Mutating a minibinder against a DUF669 domain-containing protein from Bacillota

Target sequence: MANIWEKWDKNIDTAGLKDDVKKAAENKQEFKDVPKGKYEVKITKLELKASKKADEPMLACWMKIIAGEYKGQYVFYYQMLTTGFGIHVANDFLRSLESGVEIDFDNFKQYNDMLMDVAEAIETEKLEYVLDYGENDKGYKTYKIEDVFSDS

Starting binder: QSEEFVKELLSLAARFKAYLEEEIKKSGGEEREELLSALAKFLDQERRFKDGEISPEEFNQYLNSQMVKYYEGDEQEEAEQ

Here is the predicted structure of the unmutated complex.
């Protein structure tokens, strides 16, 4: 009588499972904390969204690292749009992207339309960036665009 | 104006405080302990802001960091989807 282990080995692709286990172990090591530093990045998300748990307005900007040791990993920039100063900070960041779109805040509908235009311009011109991912003297993360590249 | 910015910050702080208090009511175990610690830190930071020990800009940075932490989930996992 064949035991249950032999039955599983006959009916299951164990070579495929072995390979998948190895790949899972390798991928576990690919996602490390991104240290402070300068990175070449591509923006993969730029949007006005509501925060998941409090339904408050925020700018979400996802920057994928495209070269070096941390290639494929992300730096996430979120800015709450709940104070005039917070919107000013978001607008300064958006202006640094050099999309050619005029950056202003009138209301959230206009802001959403503007962000869609910024995202479209970035995609059309294939803009990429040097991000200085830093920390100020109070321990807060900083996100500064230091250079802009175009492949077109 | 500085006075307008302070008013905005106090309103924002009140909303974040209310969020933490509501989440504490729903929570238990380790999650509740973390939320109580976050509330305690918030109260200290708000006191320092009101006493002039930290600037409006510093308090805004603090609130922004906490709201991102507690209002959003794991961003790395989302990017992988």
């Amino acid at each position: 009588m064949a035991n249950i282990w032999e039955k599983w080995d006959k009916n299951i692709d164990t070579a495929g499972l072995k390979d998948d286990v190895k790949k899972a172990a390798e991928n576990k090591q690919e996602f490390k904390d991104v240290p402070k530093g300068k990175y070449e990045v591509k923006i993969t998300k730029l949007e006005l969204k509501a925060s998941k748990k409090a339904d408050e307005p925020m700018l979400a900007c996802w920057m994928k690292i495209i070269a070096g040791e941390y290639k494929g990993q992300y730096v996430f920039y979120y800015q709450m749009l709940t104070t005039g100063f917070g919107i000013h900070v978001a607008n300064d960041f958006l202006r640094s992207l050099e999309s050619g779109v005029e950056i202003d805040f009138d209301n959230f509908k206009q802001y959403n339309d503007m962000l869609m235009d910024v995202a479209e311009a970035i995609e059309t011109e294939k803009l990429e960036y040097v991000l200085d991912y830093g920390e100020n003297d109070k321990g807060y993360k900083t996100y500064k665009i230091e250079d802009v590249f175009s492949d077109s | 104006q500085s006075e307008e910015f302070v008013k905005e910050l106090l309103s924002l702080a009140a909303r974040f405080k209310a969020y933490l208090e509501e989440e504490i009511k729903k929570s238990g175990g380790e999650e509740r302990e973390e939320l109580l610690s976050a509330l305690a830190k918030f109260l200290d930071q708000e006191r320092r802001f009101k006493d002039g020990e930290i600037s409006p800009e510093e308090f805004n940075q603090y609130l922004n960091s906490q709201m991102v932490k507690y209002y959003e989930g794991d961003e790395q996992e989302e990017a992988e989807q």

Every structure and binding outcome here is a computed prediction rather than a measurement.

Step 1. Mutating the binder's glutamate 80 to lysine left predicted binding essentially unchanged. Glu80, in helix 4, had rested against the target's Phe31, while lysine found no stable partner. That contact seemed dispensable, and the starting design remained the running best.

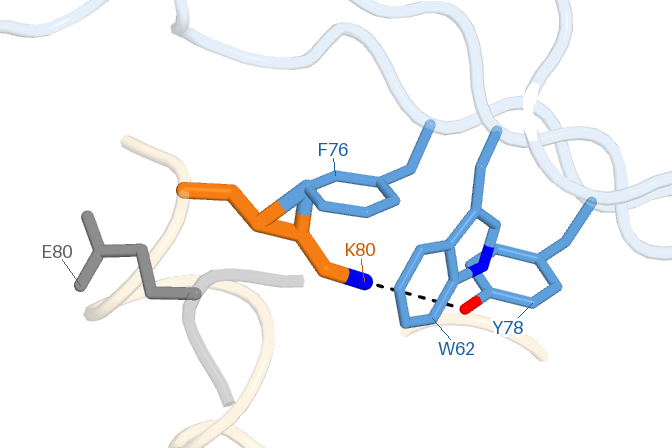
Glutamate 80 to lysine near target Trp62, Phe76 and Tyr78, with the old binder overlaid on the new pose, the old side chain gray, the new one orange and target residues blue. Throughout, dashed lines are the polar contacts of just the one model drawn; the text goes by what most predictions agree on, which may be fewer bonds.

Step 2. Asparagine 64 to arginine was computed to be strongly unfavorable. From helix 3, Asn64 had hydrogen bonded to the target's Gln79 and the backbone of its Met80. The variant could not be placed reliably on the target, perhaps because a long, charged side chain cannot fit where a compact amide reaches the backbone.

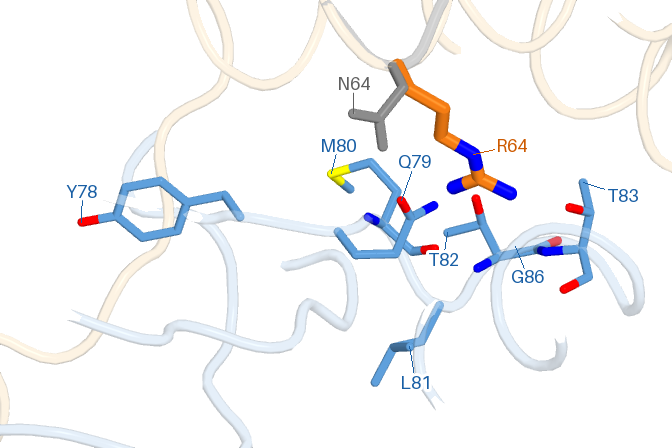
Asparagine 64 to arginine, overlaid on the earlier pose, near target Gln79 and Met80.

Step 3. With tyrosine 19 to phenylalanine, predicted binding improved. Both rings lay against the target's Lys53 from helix 1, so the contacts offered no clear explanation. The hydroxyl may have been unhelpful beside lysine's hydrocarbon stem. This became the running best.

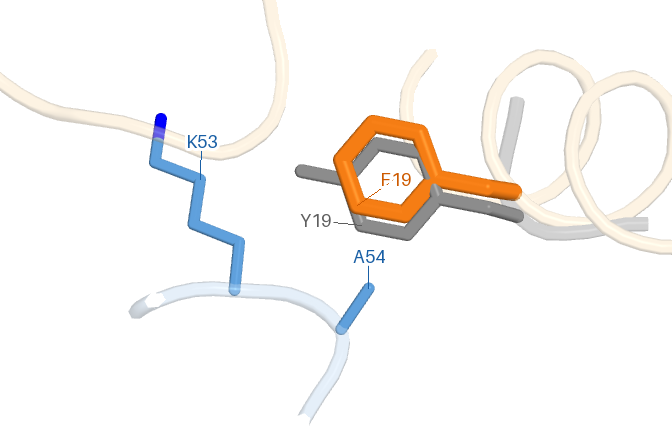
Tyrosine 19 to phenylalanine beside target Lys53 and Ala54.

Step 4. Glutamate 72 to aspartate sharply reduced predicted binding. At the end of helix 3, aspartate kept the salt bridge to the target's Lys49, the hydrogen bond to its Lys52 backbone and the contact with its Met58, but stopped packing against Lys52. Helix 4 also lost contacts with the target's Tyr74, Phe76 and Tyr78. Reach evidently mattered as well as charge.

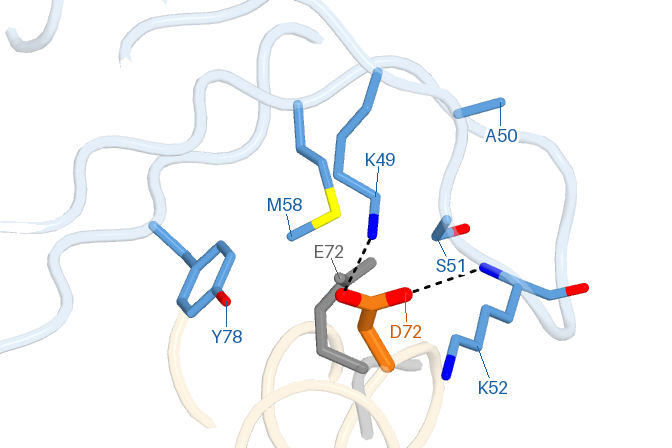
Glutamate 72 to aspartate near target Lys49, Lys52 and Met58.

Step 5. Valine 68 to leucine was computed to be highly unfavorable. Leucine still met the target's Tyr78, but earlier in helix 3, Asn64 lost the target's Gln79 and Asn60 lost its hydrogen bond to the target's Thr83. The extra bulk probably nudged the helix away from those partners.

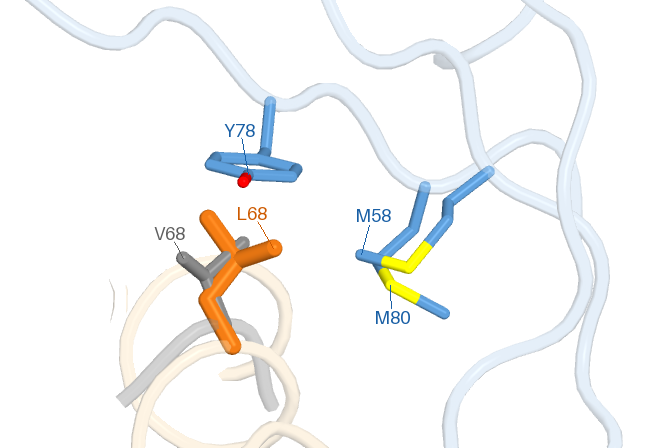
Valine 68 to leucine among target Met58, Tyr78 and Met80.

Step 6. Predicted binding fell with asparagine 64 to proline. Proline only grazed the target's Met80 and made neither of asparagine's hydrogen bonds. Despite gains elsewhere, contacts along the target's Thr83, Gly84 and Phe85 also disappeared. Losing the amide, possibly with some helix distortion, was the likely cause.

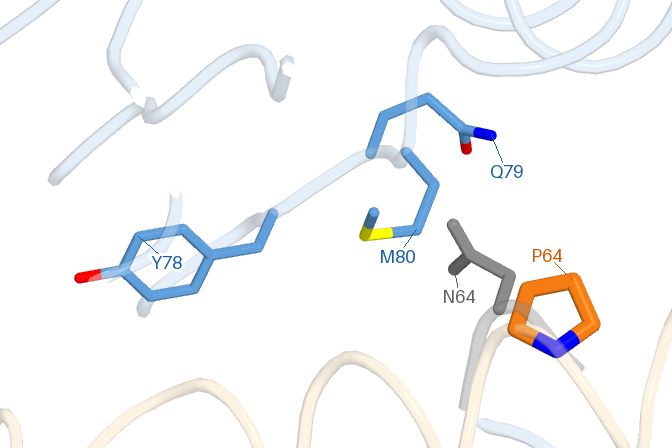
Asparagine 64 to proline near target Tyr78, Gln79 and Met80.

Step 7. Tyrosine 71 to tryptophan, glutamine 76 to serine and glutamate 78 to glutamine together greatly reduced predicted binding. Trp71, in helix 3, kept the backbone hydrogen bonds to the target's Lys52 and Lys53 but lost its Ser51. In helix 4, Ser76 gave up the target's Phe31 and Phe76, and neutral Gln78 lacked the salt bridge to its Lys52. Any of these could have contributed.

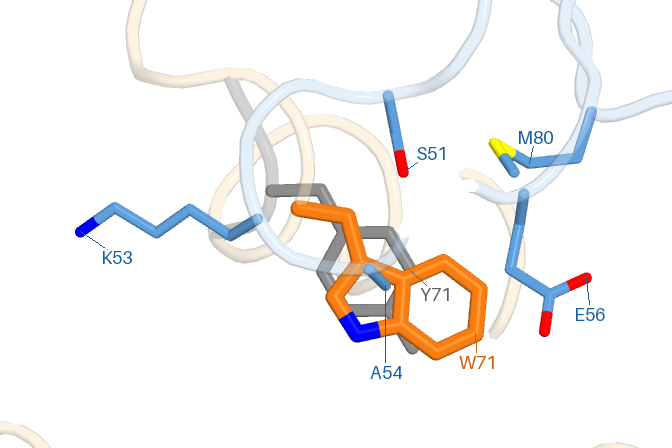
Tyrosine 71 to tryptophan among target Ser51, Lys53, Ala54, Glu56 and Met80.

Step 8. Pairing leucine 12 to histidine with glutamate 58 to phenylalanine was computed to be very unfavorable. His12, in helix 1, touched the target's Thr83 as well as its Thr82. Phe58, in helix 3, traded a salt bridge to the target's Lys138 for packing against that lysine and Tyr140, which the binder's Gln61 no longer touched. The lost charge pair or the more polar residue at 12 might have been responsible.

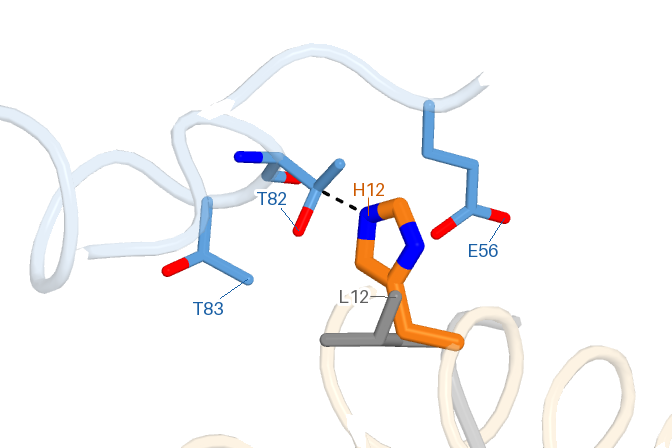
Leucine 12 to histidine near target Glu56, Thr82 and Thr83.

Step 9. Glutamate 75 to tryptophan made little difference to predicted binding. The large ring in helix 4 added the target's Trp62 to existing contacts with its Phe76 and Tyr78, while the binder's Gln61 lost a hydrogen bond to the target's Asn136. Gain and loss may have cancelled, and the mutation was not kept.

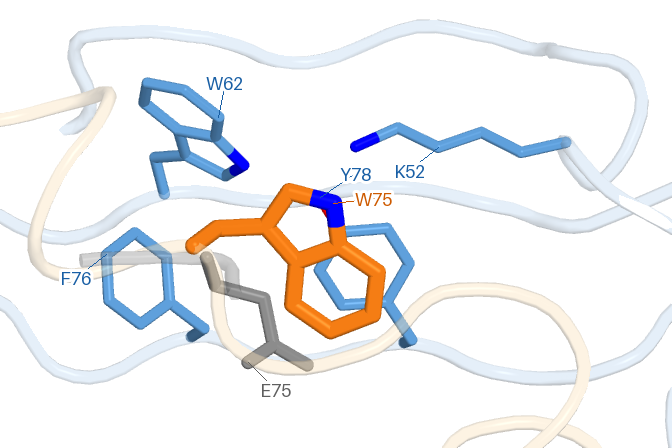
Glutamate 75 to tryptophan near target Trp62, Phe76 and Tyr78.

Step 10. Predicted binding was reduced by phenylalanine 49 to leucine, glutamate 75 to tyrosine and alanine 79 to leucine together. Position 49, in helix 2, had no lasting target contact either way, and Tyr75 and Leu79 kept their predecessors' aromatic partners. Farther off, the binder's Glu8 and Asn60 lost hydrogen bonds to the target's Gly84 backbone and Thr83, respectively. Leu49 might have altered the binder's own packing, but it was never tested alone.

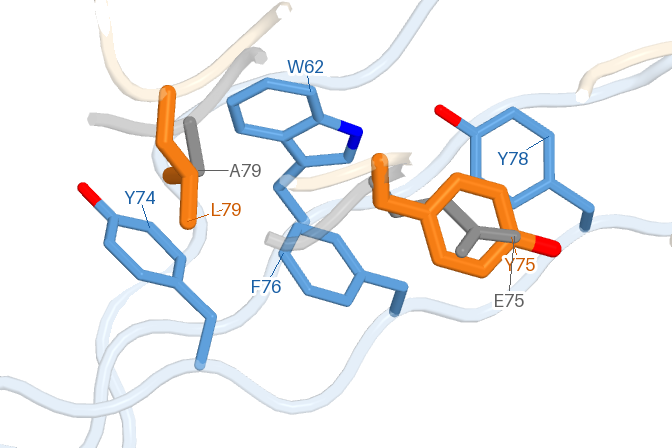
Alanine 79 to leucine and glutamate 75 to tyrosine near target Trp62, Tyr74, Phe76 and Tyr78.

Step 11. Aspartate 74 to phenylalanine plus glutamate 75 to tyrosine was computed to be favorable. Asp74 had lacked a regular partner, whereas Phe74 settled against the target's Tyr78. Tyr75 left the target's Phe76 and Tyr78 to hydrogen bond with its Lys53, which also gained a salt bridge from the binder's Glu23. Helix 4 seemed to have shifted, shedding contacts at 76, 78 and 79. Neither mutation could be credited alone, and both entered the running best.

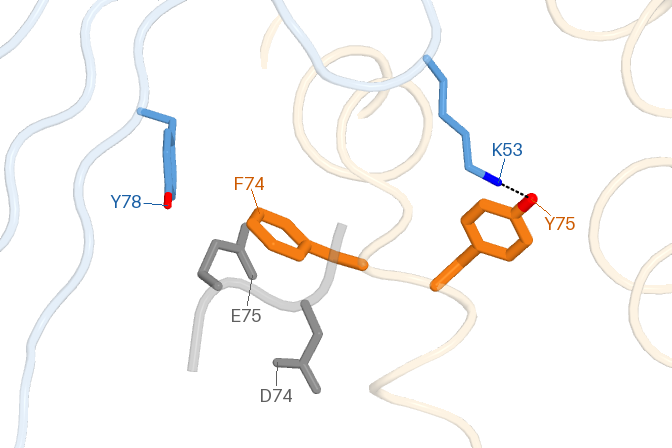
Aspartate 74 to phenylalanine and glutamate 75 to tyrosine near target Lys53 and Tyr78, with the old binder overlaid on the new pose.

Step 12. Glutamate 58 to glutamine with glutamate 72 to valine caused a large drop in predicted binding. Glu58 had touched the target's Lys138, and Glu72 had engaged its Lys49, Lys52 and Met58. No dependable binding position emerged for the variant. Step 4 made position 72 the likelier cause, since valine offers neither reach nor charge, but the effects were not separated.

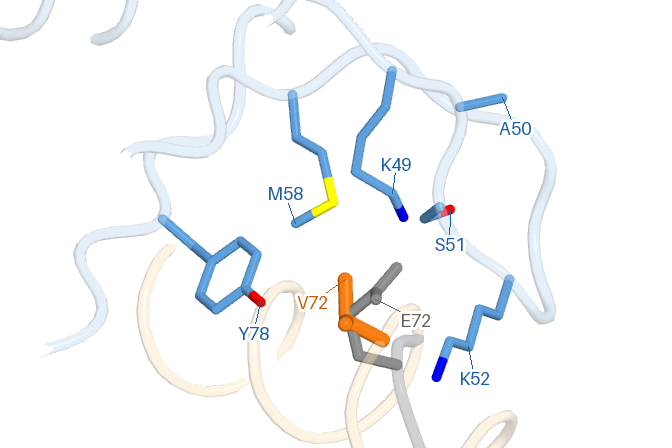
Glutamate 72 to valine, overlaid on the earlier pose, near target Lys49, Lys52 and Met58.

Step 13. Glycine 73 to alanine and glutamine 76 to isoleucine were jointly computed to be unfavorable. Ala73, in the loop before helix 4, touched the target's Lys53 more fully than glycine had, while position 76 still only brushed it. These contacts did not explain the decline, although the loop may have needed glycine's flexibility.

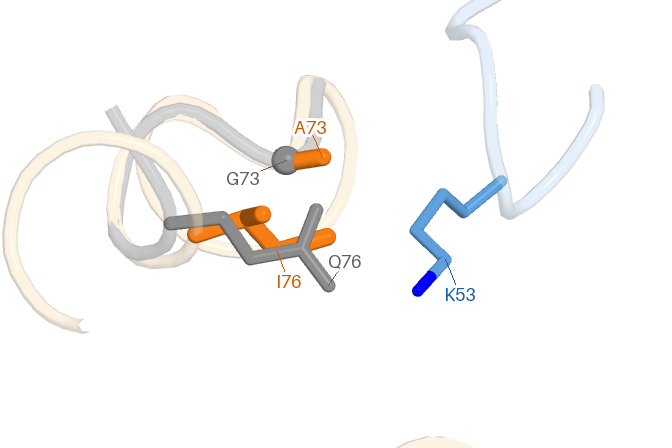
Glycine 73 to alanine and glutamine 76 to isoleucine beside target Lys53.

Step 14. After glutamate 23 to glutamine and phenylalanine 74 to valine, predicted binding was about the same. Gln23, in helix 1, lost the salt bridge to the target's Lys53, while Val74 still leaned on its Tyr78. Neither that charge pair nor a ring at 74 appeared essential. The running best stood.

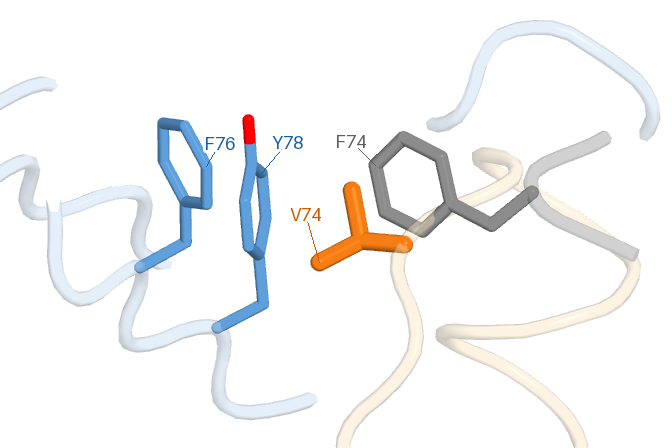
Phenylalanine 74 to valine near target Phe76 and Tyr78, with the old binder overlaid on the new pose.

Step 15. Serine 65 to glutamate, tyrosine 70 to phenylalanine and alanine 79 to leucine together improved predicted binding. Glu65, in helix 3, kept serine's contact with the target's Tyr140 and added a hydrogen bond to its Lys141 backbone. Position 70 still only skimmed the target's Lys53, and 79 remained without a partner. Glutamate's longer reach was a plausible but unisolated explanation. All three were carried forward.

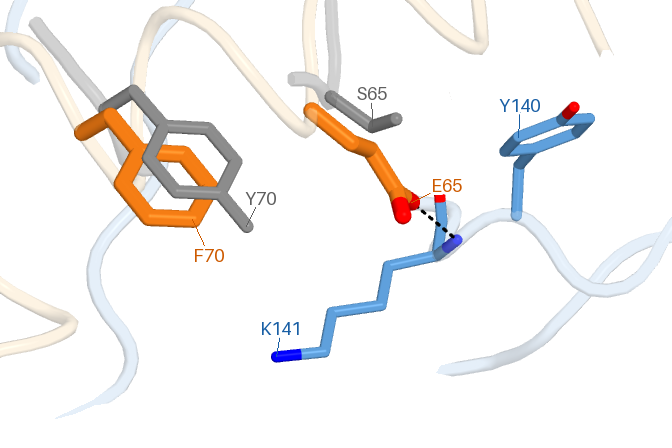
Serine 65 to glutamate and tyrosine 70 to phenylalanine, with target Tyr140 and Lys141.

Step 16. Combining proline 56 to tyrosine with methionine 67 to glutamine lowered predicted binding. Both sat in helix 3, where Gln67 retained methionine's contact with the target's Met80. Unlike proline, Tyr56 reached the target's Phe85, but the binder's Phe5 lost that same ring, suggesting that one aromatic had displaced another.

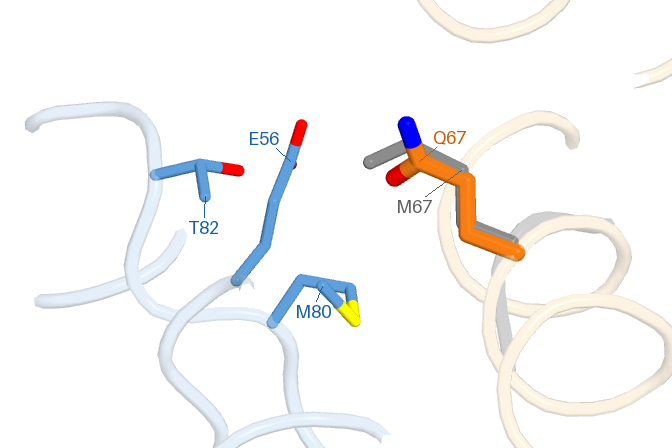
Methionine 67 to glutamine near target Glu56, Met80 and Thr82.

Step 17. Methionine 67 to glutamine alone left predicted binding roughly unchanged. Glutamine again lay against the target's Met80, apparently long enough to stand in for methionine. This pointed to Tyr56, alone or in combination, as the cause of the previous decline. Met67 was retained.

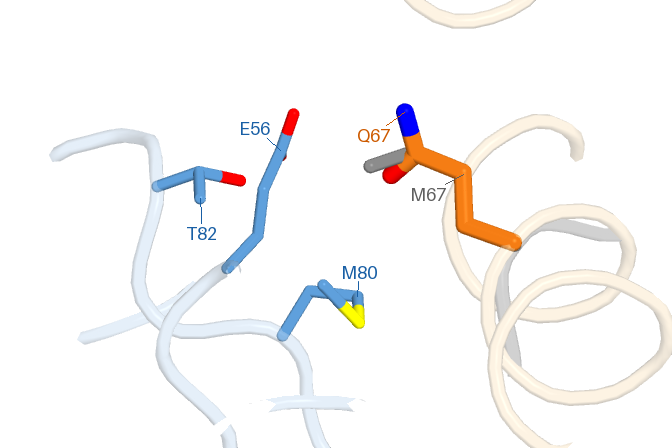
Methionine 67 to glutamine on its own, near target Glu56, Met80 and Thr82.

The overall best came from step 15 and carried Phe19, Glu65, Phe70, Phe74, Tyr75 and Leu79. Its modelled interface was confident, and its predicted binding was much improved over the start.

Final binder: QSEEFVKELLSLAARFKAFLEEEIKKSGGEEREELLSALAKFLDQERRFKDGEISPEEFNQYLNEQMVKFYEGFYQEELEQ

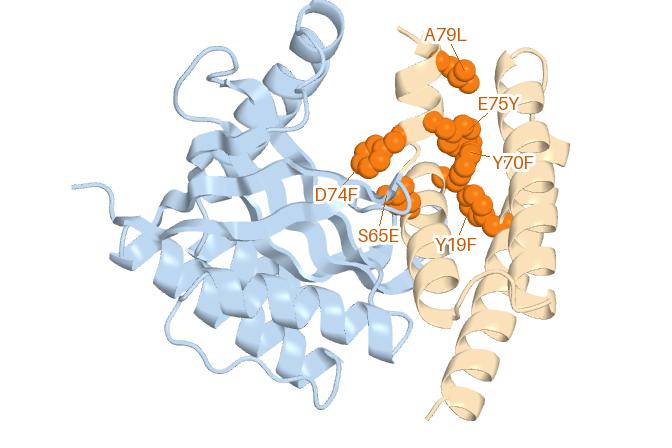
The final complex, with the target pale blue, the binder pale orange and the mutated side chains as orange spheres.

The predictions favored a closely fitted helix 3: a compact amide at 64 for the target's Gln79 and Met80 backbone, a small hydrophobic residue at 68 against its Tyr78 and Met80, and a full-length glutamate at 72 for its Lys49 and Lys52. The binder's Tyr71 spanned the target's Ser51 to Glu56 region and Met80, while Phe5 and Leu12 covered the target's Phe85 and Thr82.

Around that core, they favored phenylalanine at 19 beside the target's Lys53. Within combinations, they also favored a hydrophobic residue at 74 on its Tyr78, tyrosine at 75 for its Lys53, and glutamate at 65 reaching its Lys141 backbone. Binder positions 67 and 80 tolerated the substitutions tried.

They argued against arginine or proline at 64, leucine at 68, a shorter side chain at 72 and, less directly, tyrosine at 56. Added contacts brought no predicted benefit when they came at the expense of established ones in this core.